Side-chain changes in a nanobody against an EthD domain-containing protein

The target was a bacterial EthD domain-containing protein: MFKAIILLKKKEDVTPEQFKDWWINSHSPKAAKLPNIRKLCFNLVENEGEKAFDGVAEQWFDSQEDFENAYASEIGQMVAADSISNVLKRERLFVKEHDII

The starting nanobody, numbered sequentially along its chain, was: QVQLVESGGGLVQAGGSLRLSCAASGFTVSSANMAWFRRAPGKEREFVAAIRWSDGRTYYADSVKGRFTISRDHAKNTVSLQMNSLRPEDTAVYYCAASEDDYPGFFLPEDLDYWGQGTRVTVSA

Predicted starting complex, target first:
Amino acid sequence: MFKAIILLKKKEDVTPEQFKDWWINSHSPKAAKLPNIRKLCFNLVENEGEKAFDGVAEQWFDSQEDFENAYASEIGQMVAADSISNVLKRERLFVKEHDII
Amino acid sequence: QVQLVESGGGLVQAGGSLRLSCAASGFTVSSANMAWFRRAPGKEREFVAAIRWSDGRTYYADSVKGRFTISRDHAKNTVSLQMNSLRPEDTAVYYCAASEDDYPGFFLPEDLDYWGQGTRVTVSA
Repeated sequence: MFKAIILLKKKEDVTPEQFKDWWINSHSPKAAKLPNIRKLCFNLVENEGEKAFDGVAEQWFDSQEDFENAYASEIGQMVAADSISNVLKRERLFVKEHDII
Repeated sequence: QVQLVESGGGLVQAGGSLRLSCAASGFTVSSANMAWFRRAPGKEREFVAAIRWSDGRTYYADSVKGRFTISRDHAKNTVSLQMNSLRPEDTAVYYCAASEDDYPGFFLPEDLDYWGQGTRVTVSA
């Protein structure tokens, strides 16, 4: 199991509703087509006021190689470019899950 | 000072082959993720091929799989791109790029810290 976390900060001239509309309705169908992705979850940040990030995506793959092959593919390149062009900041964290309960 | 210098570009007929080379200085190619990108006229830079420093795994864009091969030469401190069965669609400026971080996902332009100036490849019909 390989897990990536994608942190997104919306552009300053984009409203929270515009960000949600793009991310959930336009971007998510593209991201769902990533080759060999096993699970994909988009988390909208509901904190009020100024916040470091507006969205947190979670991606699960069977392996790091599968994640890397997905993003080397034409679909993966398009998904990443769509994120990069629509947000102010995009950061990635590669994590190991520790299930506590 | 880190430098990447591409060479080996030129004019070639469709179906032909060309080998690009990237000489690195200021770091060792075996300690950096190395990649080739290309830019066709009027388009954005796109990923072509990459090699991970830690395990030597190679990755290829769908459009070049089976035709292009990335390799590195530790003795010469170079990375190469063997391009076979060339098509007019492969016409572009080819850039060598590198990242010293060993994180996954070094397949986007913003993931690469160092860039060469590029070498032009033209494939005639």

All structures and binding outcomes here were predicted by computer rather than measured.

The first mutant carried P104Y in the binder's CDR3 and was predicted to bind less tightly than the starting design. The proline had nestled against target F2, Q64, F67, E68 and F94, whereas the tyrosine version could not be placed reliably. That largely aromatic patch probably lacked room for a bigger ring. The starting design remained the template, meaning the best design so far, on which each new mutant was built and against which it was judged.

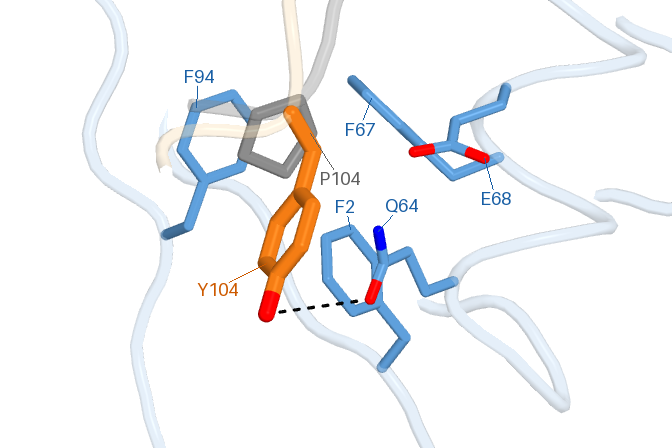
P104Y with the old side chain in gray, the new one in orange, and target F2, Q64, F67, E68 and F94 in blue. The close-ups each come from a single predicted structure, whose polar contacts are dashed; some don't hold up in repeat predictions, and the text doesn't count them.

L112M, also in CDR3, was likely neutral for predicted binding and was not kept. Neither side chain held a steady contact with the target. Nearby, binder F106 settled against target F67, Y71 and R92, while binder G105 lost its backbone hydrogen bond to R92 and binder F107 left Y71. These shifts may have cancelled out.

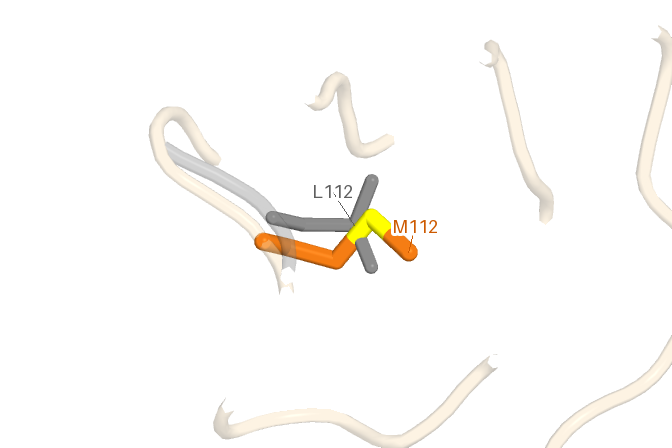
L112M, with no target residue close enough to draw.

Y103G in CDR3 helped predicted binding, and this mutant became the template. The tyrosine had rested on target F94, while the glycine only grazed Q64 and E68. Binder F106 gained packing on target I6, F67 and Y71, as G105 and F107 gave up the same contacts as in L112M. Removing the ring may have let the loop sit better, although the similar rearrangement in L112M had brought no benefit.

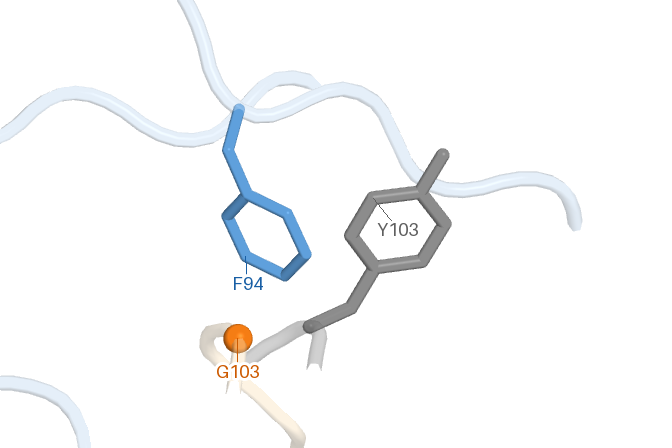
Y103G beside target F94.

When L108K was applied in CDR3, computed binding fell sharply. The leucine had lain against A80 and I84 on a target helix, and the lysine mutant had no dependable binding arrangement. A charged amine was presumably a poor partner for these nonpolar side chains, which could not replace the water it would have to shed.

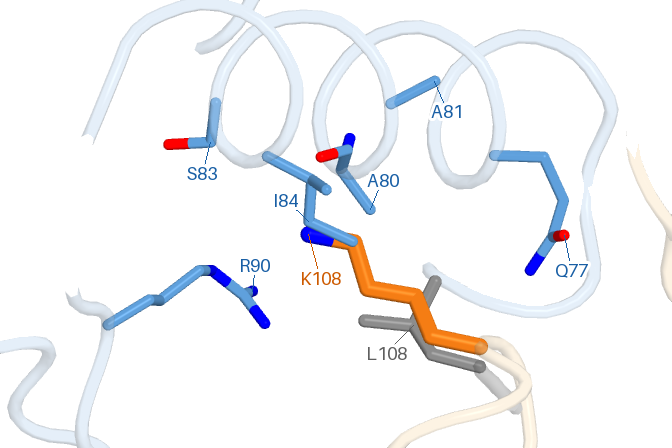
L108K laid onto the template's pose, near target Q77, A80, A81, S83, I84 and R90.

Following Y59R in CDR2, the binder was expected to hold the target less tightly. The tyrosine had hydrogen-bonded to target E68 and packed against E68 and N69. Arginine made salt bridges to E65 and E68 and a hydrogen bond to N69, and binder R57 also reached E68, but binder F106 left target I6, F67 and Y71. The added charge pairs apparently could not make up for the fit of the tyrosine ring.

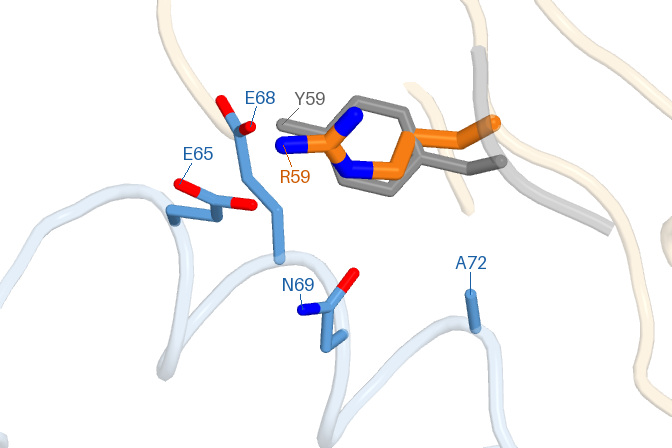
Y59R with target E65, E68, N69 and A72.

R52S in CDR2 together with G105A in CDR3 was predicted to be strongly detrimental. Serine lost the arginine's salt bridge to target E68. Alanine made a backbone hydrogen bond to E68, where glycine had only brushed F67 and E68, and binder F106 again lost its three packing partners. Either the missing charge or the added methyl group could have been responsible.

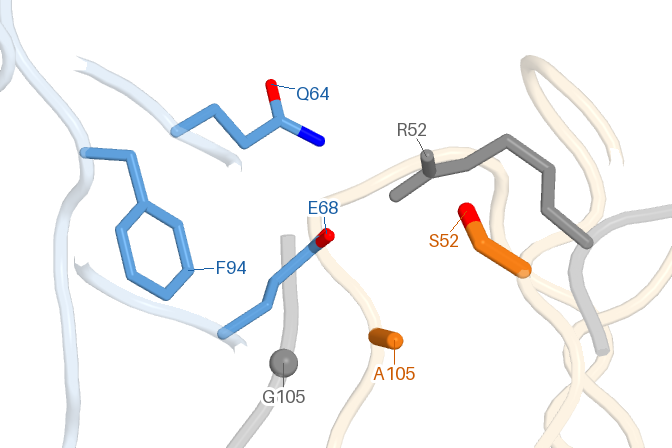
R52S and G105A with target Q64, E68 and F94.

For this binder, D102H in CDR3 made essentially no difference to modelled binding, so the template stayed. Aspartate had lightly touched target Q64, and histidine made no lasting contact. Binder F106 lost the same packing here too, while binder Y59, P104 and F107 picked up target A72, E68 and Y71, respectively. Losing those F106 contacts was therefore not always costly.

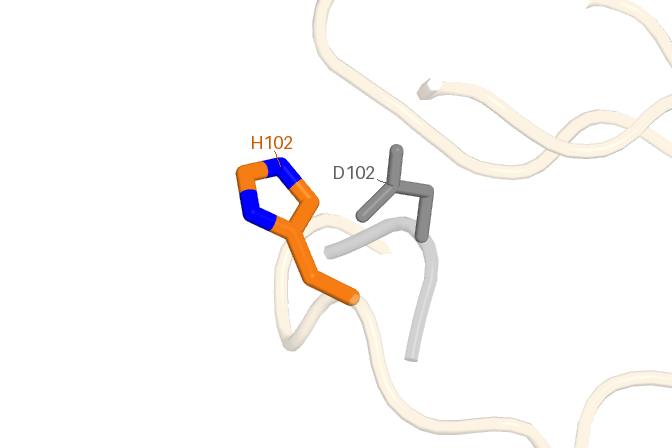
D102H, with no target residue within drawing range.

With D55G in CDR2 and G103R in CDR3 applied together, predicted binding went up, and both changes entered the template. Position 55 had no steady target contact before or after, and R103 lacked even the glycine's glancing ones, so the contacts did not explain the gain. Both changes made the binder more positive, which might have suited the acidic surface around target E65 and E68, but neither could be credited alone.

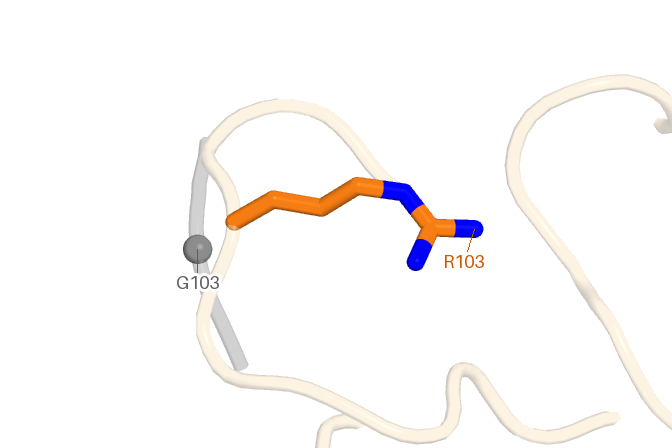
G103R, with no target residue near enough to show.

After S30D in CDR1, the nanobody was predicted to bind more weakly. Neither residue engaged the target, and the only new contact was binder E110 against target I84. The added negative charge may have been unfavorable, but nothing at the interface clearly accounted for the loss.

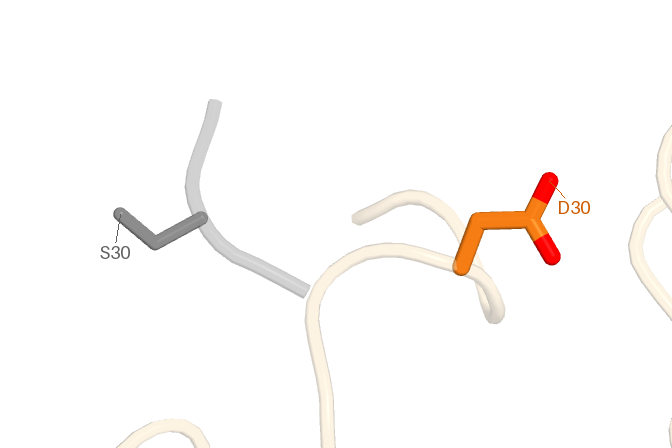
S30D, with the old binder laid onto the new pose and no target residue close enough to draw.

The pairing of R57H in CDR2 with P104F in CDR3 was likely very harmful to modelled binding. R57 had packed against target E65 and formed a salt bridge with it, and P104 had sat on F2, Q64 and F94. No trustworthy complex emerged for the mutant. A mostly uncharged histidine would be a weak substitute in the salt bridge, and phenylalanine might have crowded the proline's site, but this mutant could not separate the two effects.

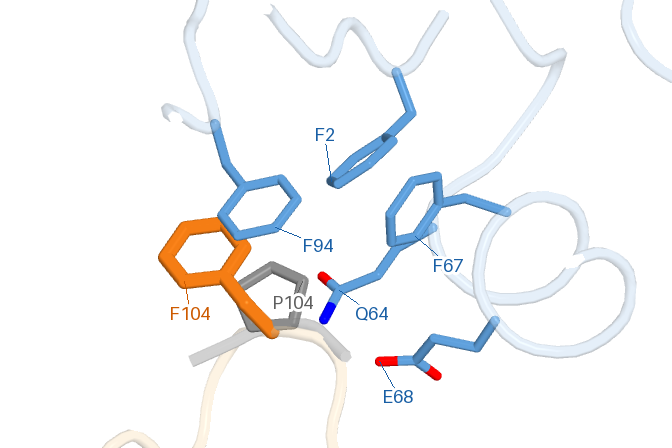
P104F with target F2, Q64, F67, E68 and F94.

G105K in CDR3 severely hindered predicted binding. The glycine backbone had hydrogen-bonded to target E68, whereas lysine merely skimmed F67, E68 and Y71. The loop probably needed glycine's small size or backbone freedom to lie close to this helix, a reading also consistent with the earlier mutant containing G105A.

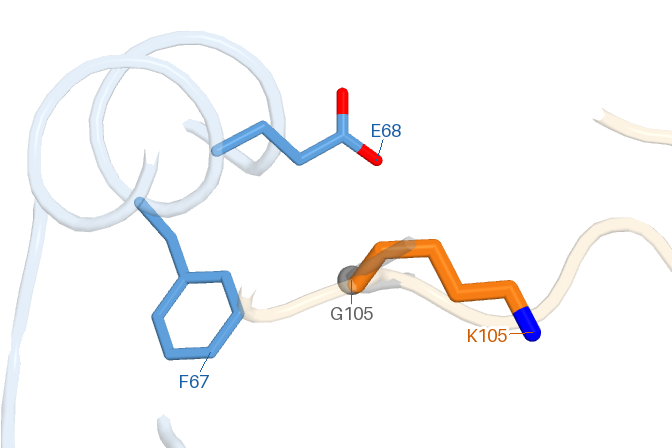
G105K beside target F67 and E68.

When E110Q was introduced in CDR3, computed binding went down. Glutamate had formed salt bridges with R90 and R92 on a target strand, while glutamine only leaned on I84. Because the two side chains are nearly the same size, the negative charge was most likely what mattered.

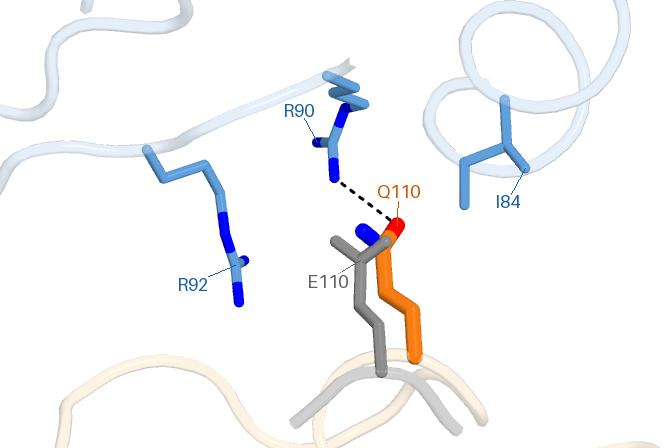
E110Q with target I84, R90 and R92.

Following R57T in CDR2, the binder was expected to bind less tightly. Arginine had supplied both packing and a salt bridge at target E65, and threonine kept neither. It presumably lacked both the reach and the charge to engage that glutamate.

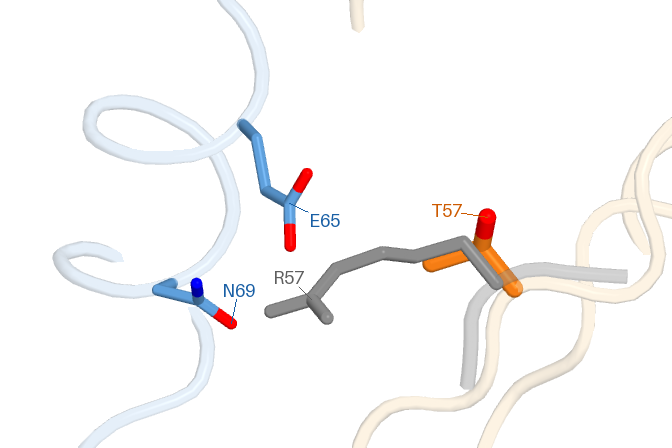
R57T with target E65 and N69.

Y59N in CDR2 combined with F107Y in CDR3 was predicted to be highly detrimental. Asparagine hydrogen-bonded to target N69 and touched A72, but gave up the tyrosine's hold on E68, which gained a salt bridge from binder R57. Y107 retained packing on E68 and the backbone hydrogen bond to Q77, yet lost the phenylalanine's contacts with Y71 and A72. Poorer aromatic packing along the helix was a plausible cause, with each change's share unknown.

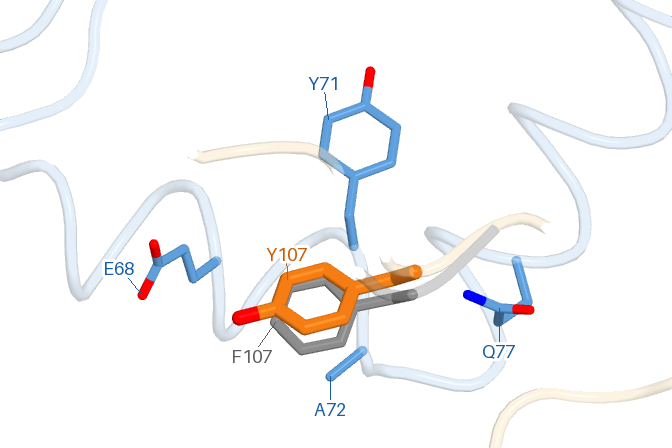
F107Y with target E68, Y71, A72 and Q77.

For this binder, F107Y with D111E, both in CDR3, greatly hindered modelled binding. F107 had covered target E68, Y71 and A72, and D111 had formed a salt bridge with R92. The mutant's placement was too uncertain to read new contacts. A second large loss involving F107Y cast suspicion on the added hydroxyl, although that change was never tested alone and the longer glutamate might also have fitted badly.

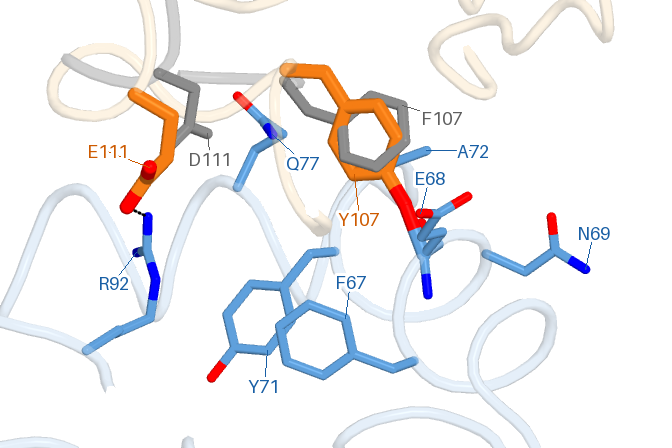
F107Y and D111E with target F67, E68, N69, Y71, A72, Q77 and R92.

With L108M applied in CDR3, predicted binding rose, and the mutant became the template. Leucine had by now been packing only on target A80, whereas methionine reached A80, A81 and I84, and binder E110 also came against I84. A flexible, nonpolar chain seemed to follow this helix face better. Lysine, also long and flexible but charged, had fared very badly here, suggesting that length alone was not enough.

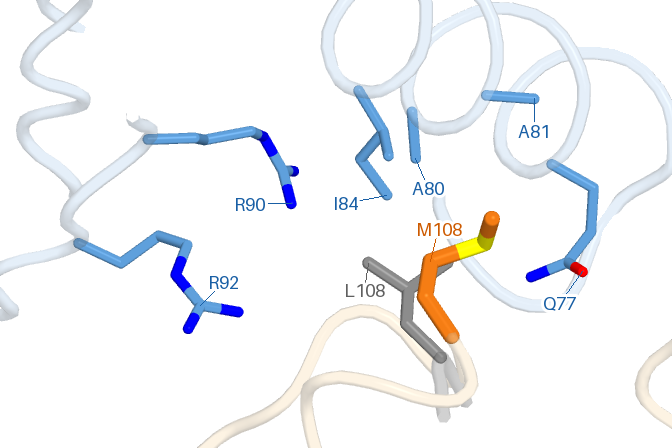
L108M with target Q77, A80, A81, I84, R90 and R92.

Following P104F on its own, the nanobody was predicted to bind far less tightly. Phenylalanine kept the proline's contacts with target F2, Q64 and F94 but lost F67. Taken with P104Y, this suggested that the site favored proline's compact ring, or the bend it imposed on CDR3, over a large aromatic side chain.

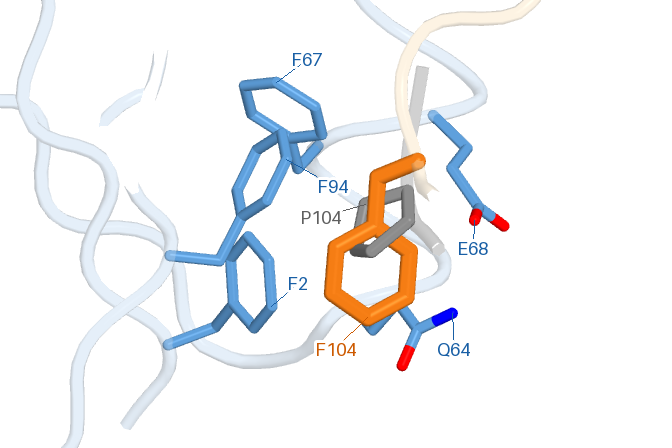
P104F among target F2, Q64, F67, E68 and F94.

The best design overall carried D55G, Y103R (by way of glycine) and L108M. It had a confidently modelled interface and was predicted to bind far better than the starting nanobody.

Its sequence was: QVQLVESGGGLVQAGGSLRLSCAASGFTVSSANMAWFRRAPGKEREFVAAIRWSGGRTYYADSVKGRFTISRDHAKNTVSLQMNSLRPEDTAVYYCAASEDDRPGFFMPEDLDYWGQGTRVTVSA

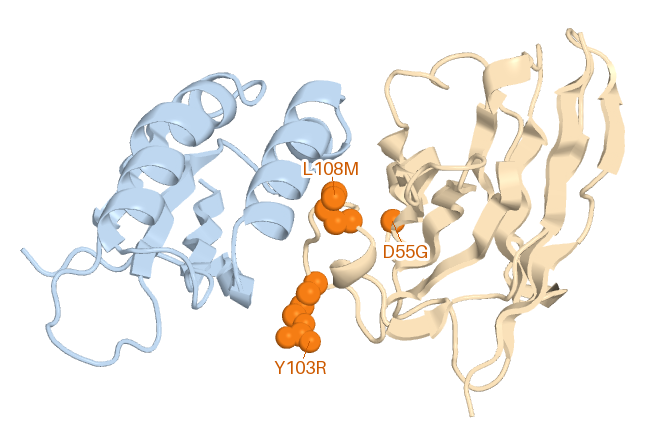
The whole final complex, with the target in pale blue, the binder in pale orange and the side chains that differ from the start as orange spheres.

Against this target, the predictions favored a closely fitting, nonpolar stretch of CDR3. Compact P104 sat on target F2, Q64, F67 and F94, and G105 brought the backbone up to target E68. Binder F106 lay among target I6, F67, Y71, R92 and F94, binder F107 covered E68 and A72, and both made backbone hydrogen bonds to Q77. At binder position 108, a flexible hydrophobic side chain best suited target A80, A81 and I84.

Around that core, they favored matched charges: binder R52 and R57 facing target E68 and E65, and binder E110 and D111 facing the basic patch of R90 and R92. Binder position 59 did best as tyrosine, offering both a ring and a hydrogen bond. The binder's framework residues F47 and D62 also touched the target but were never varied. The predictions argued against aromatic bulk at 104, a side chain at 105, lysine at 108, trading Y59 for another charge, removing the existing salt bridges and, with the cause less clear, aspartate at 30 or tyrosine at 107.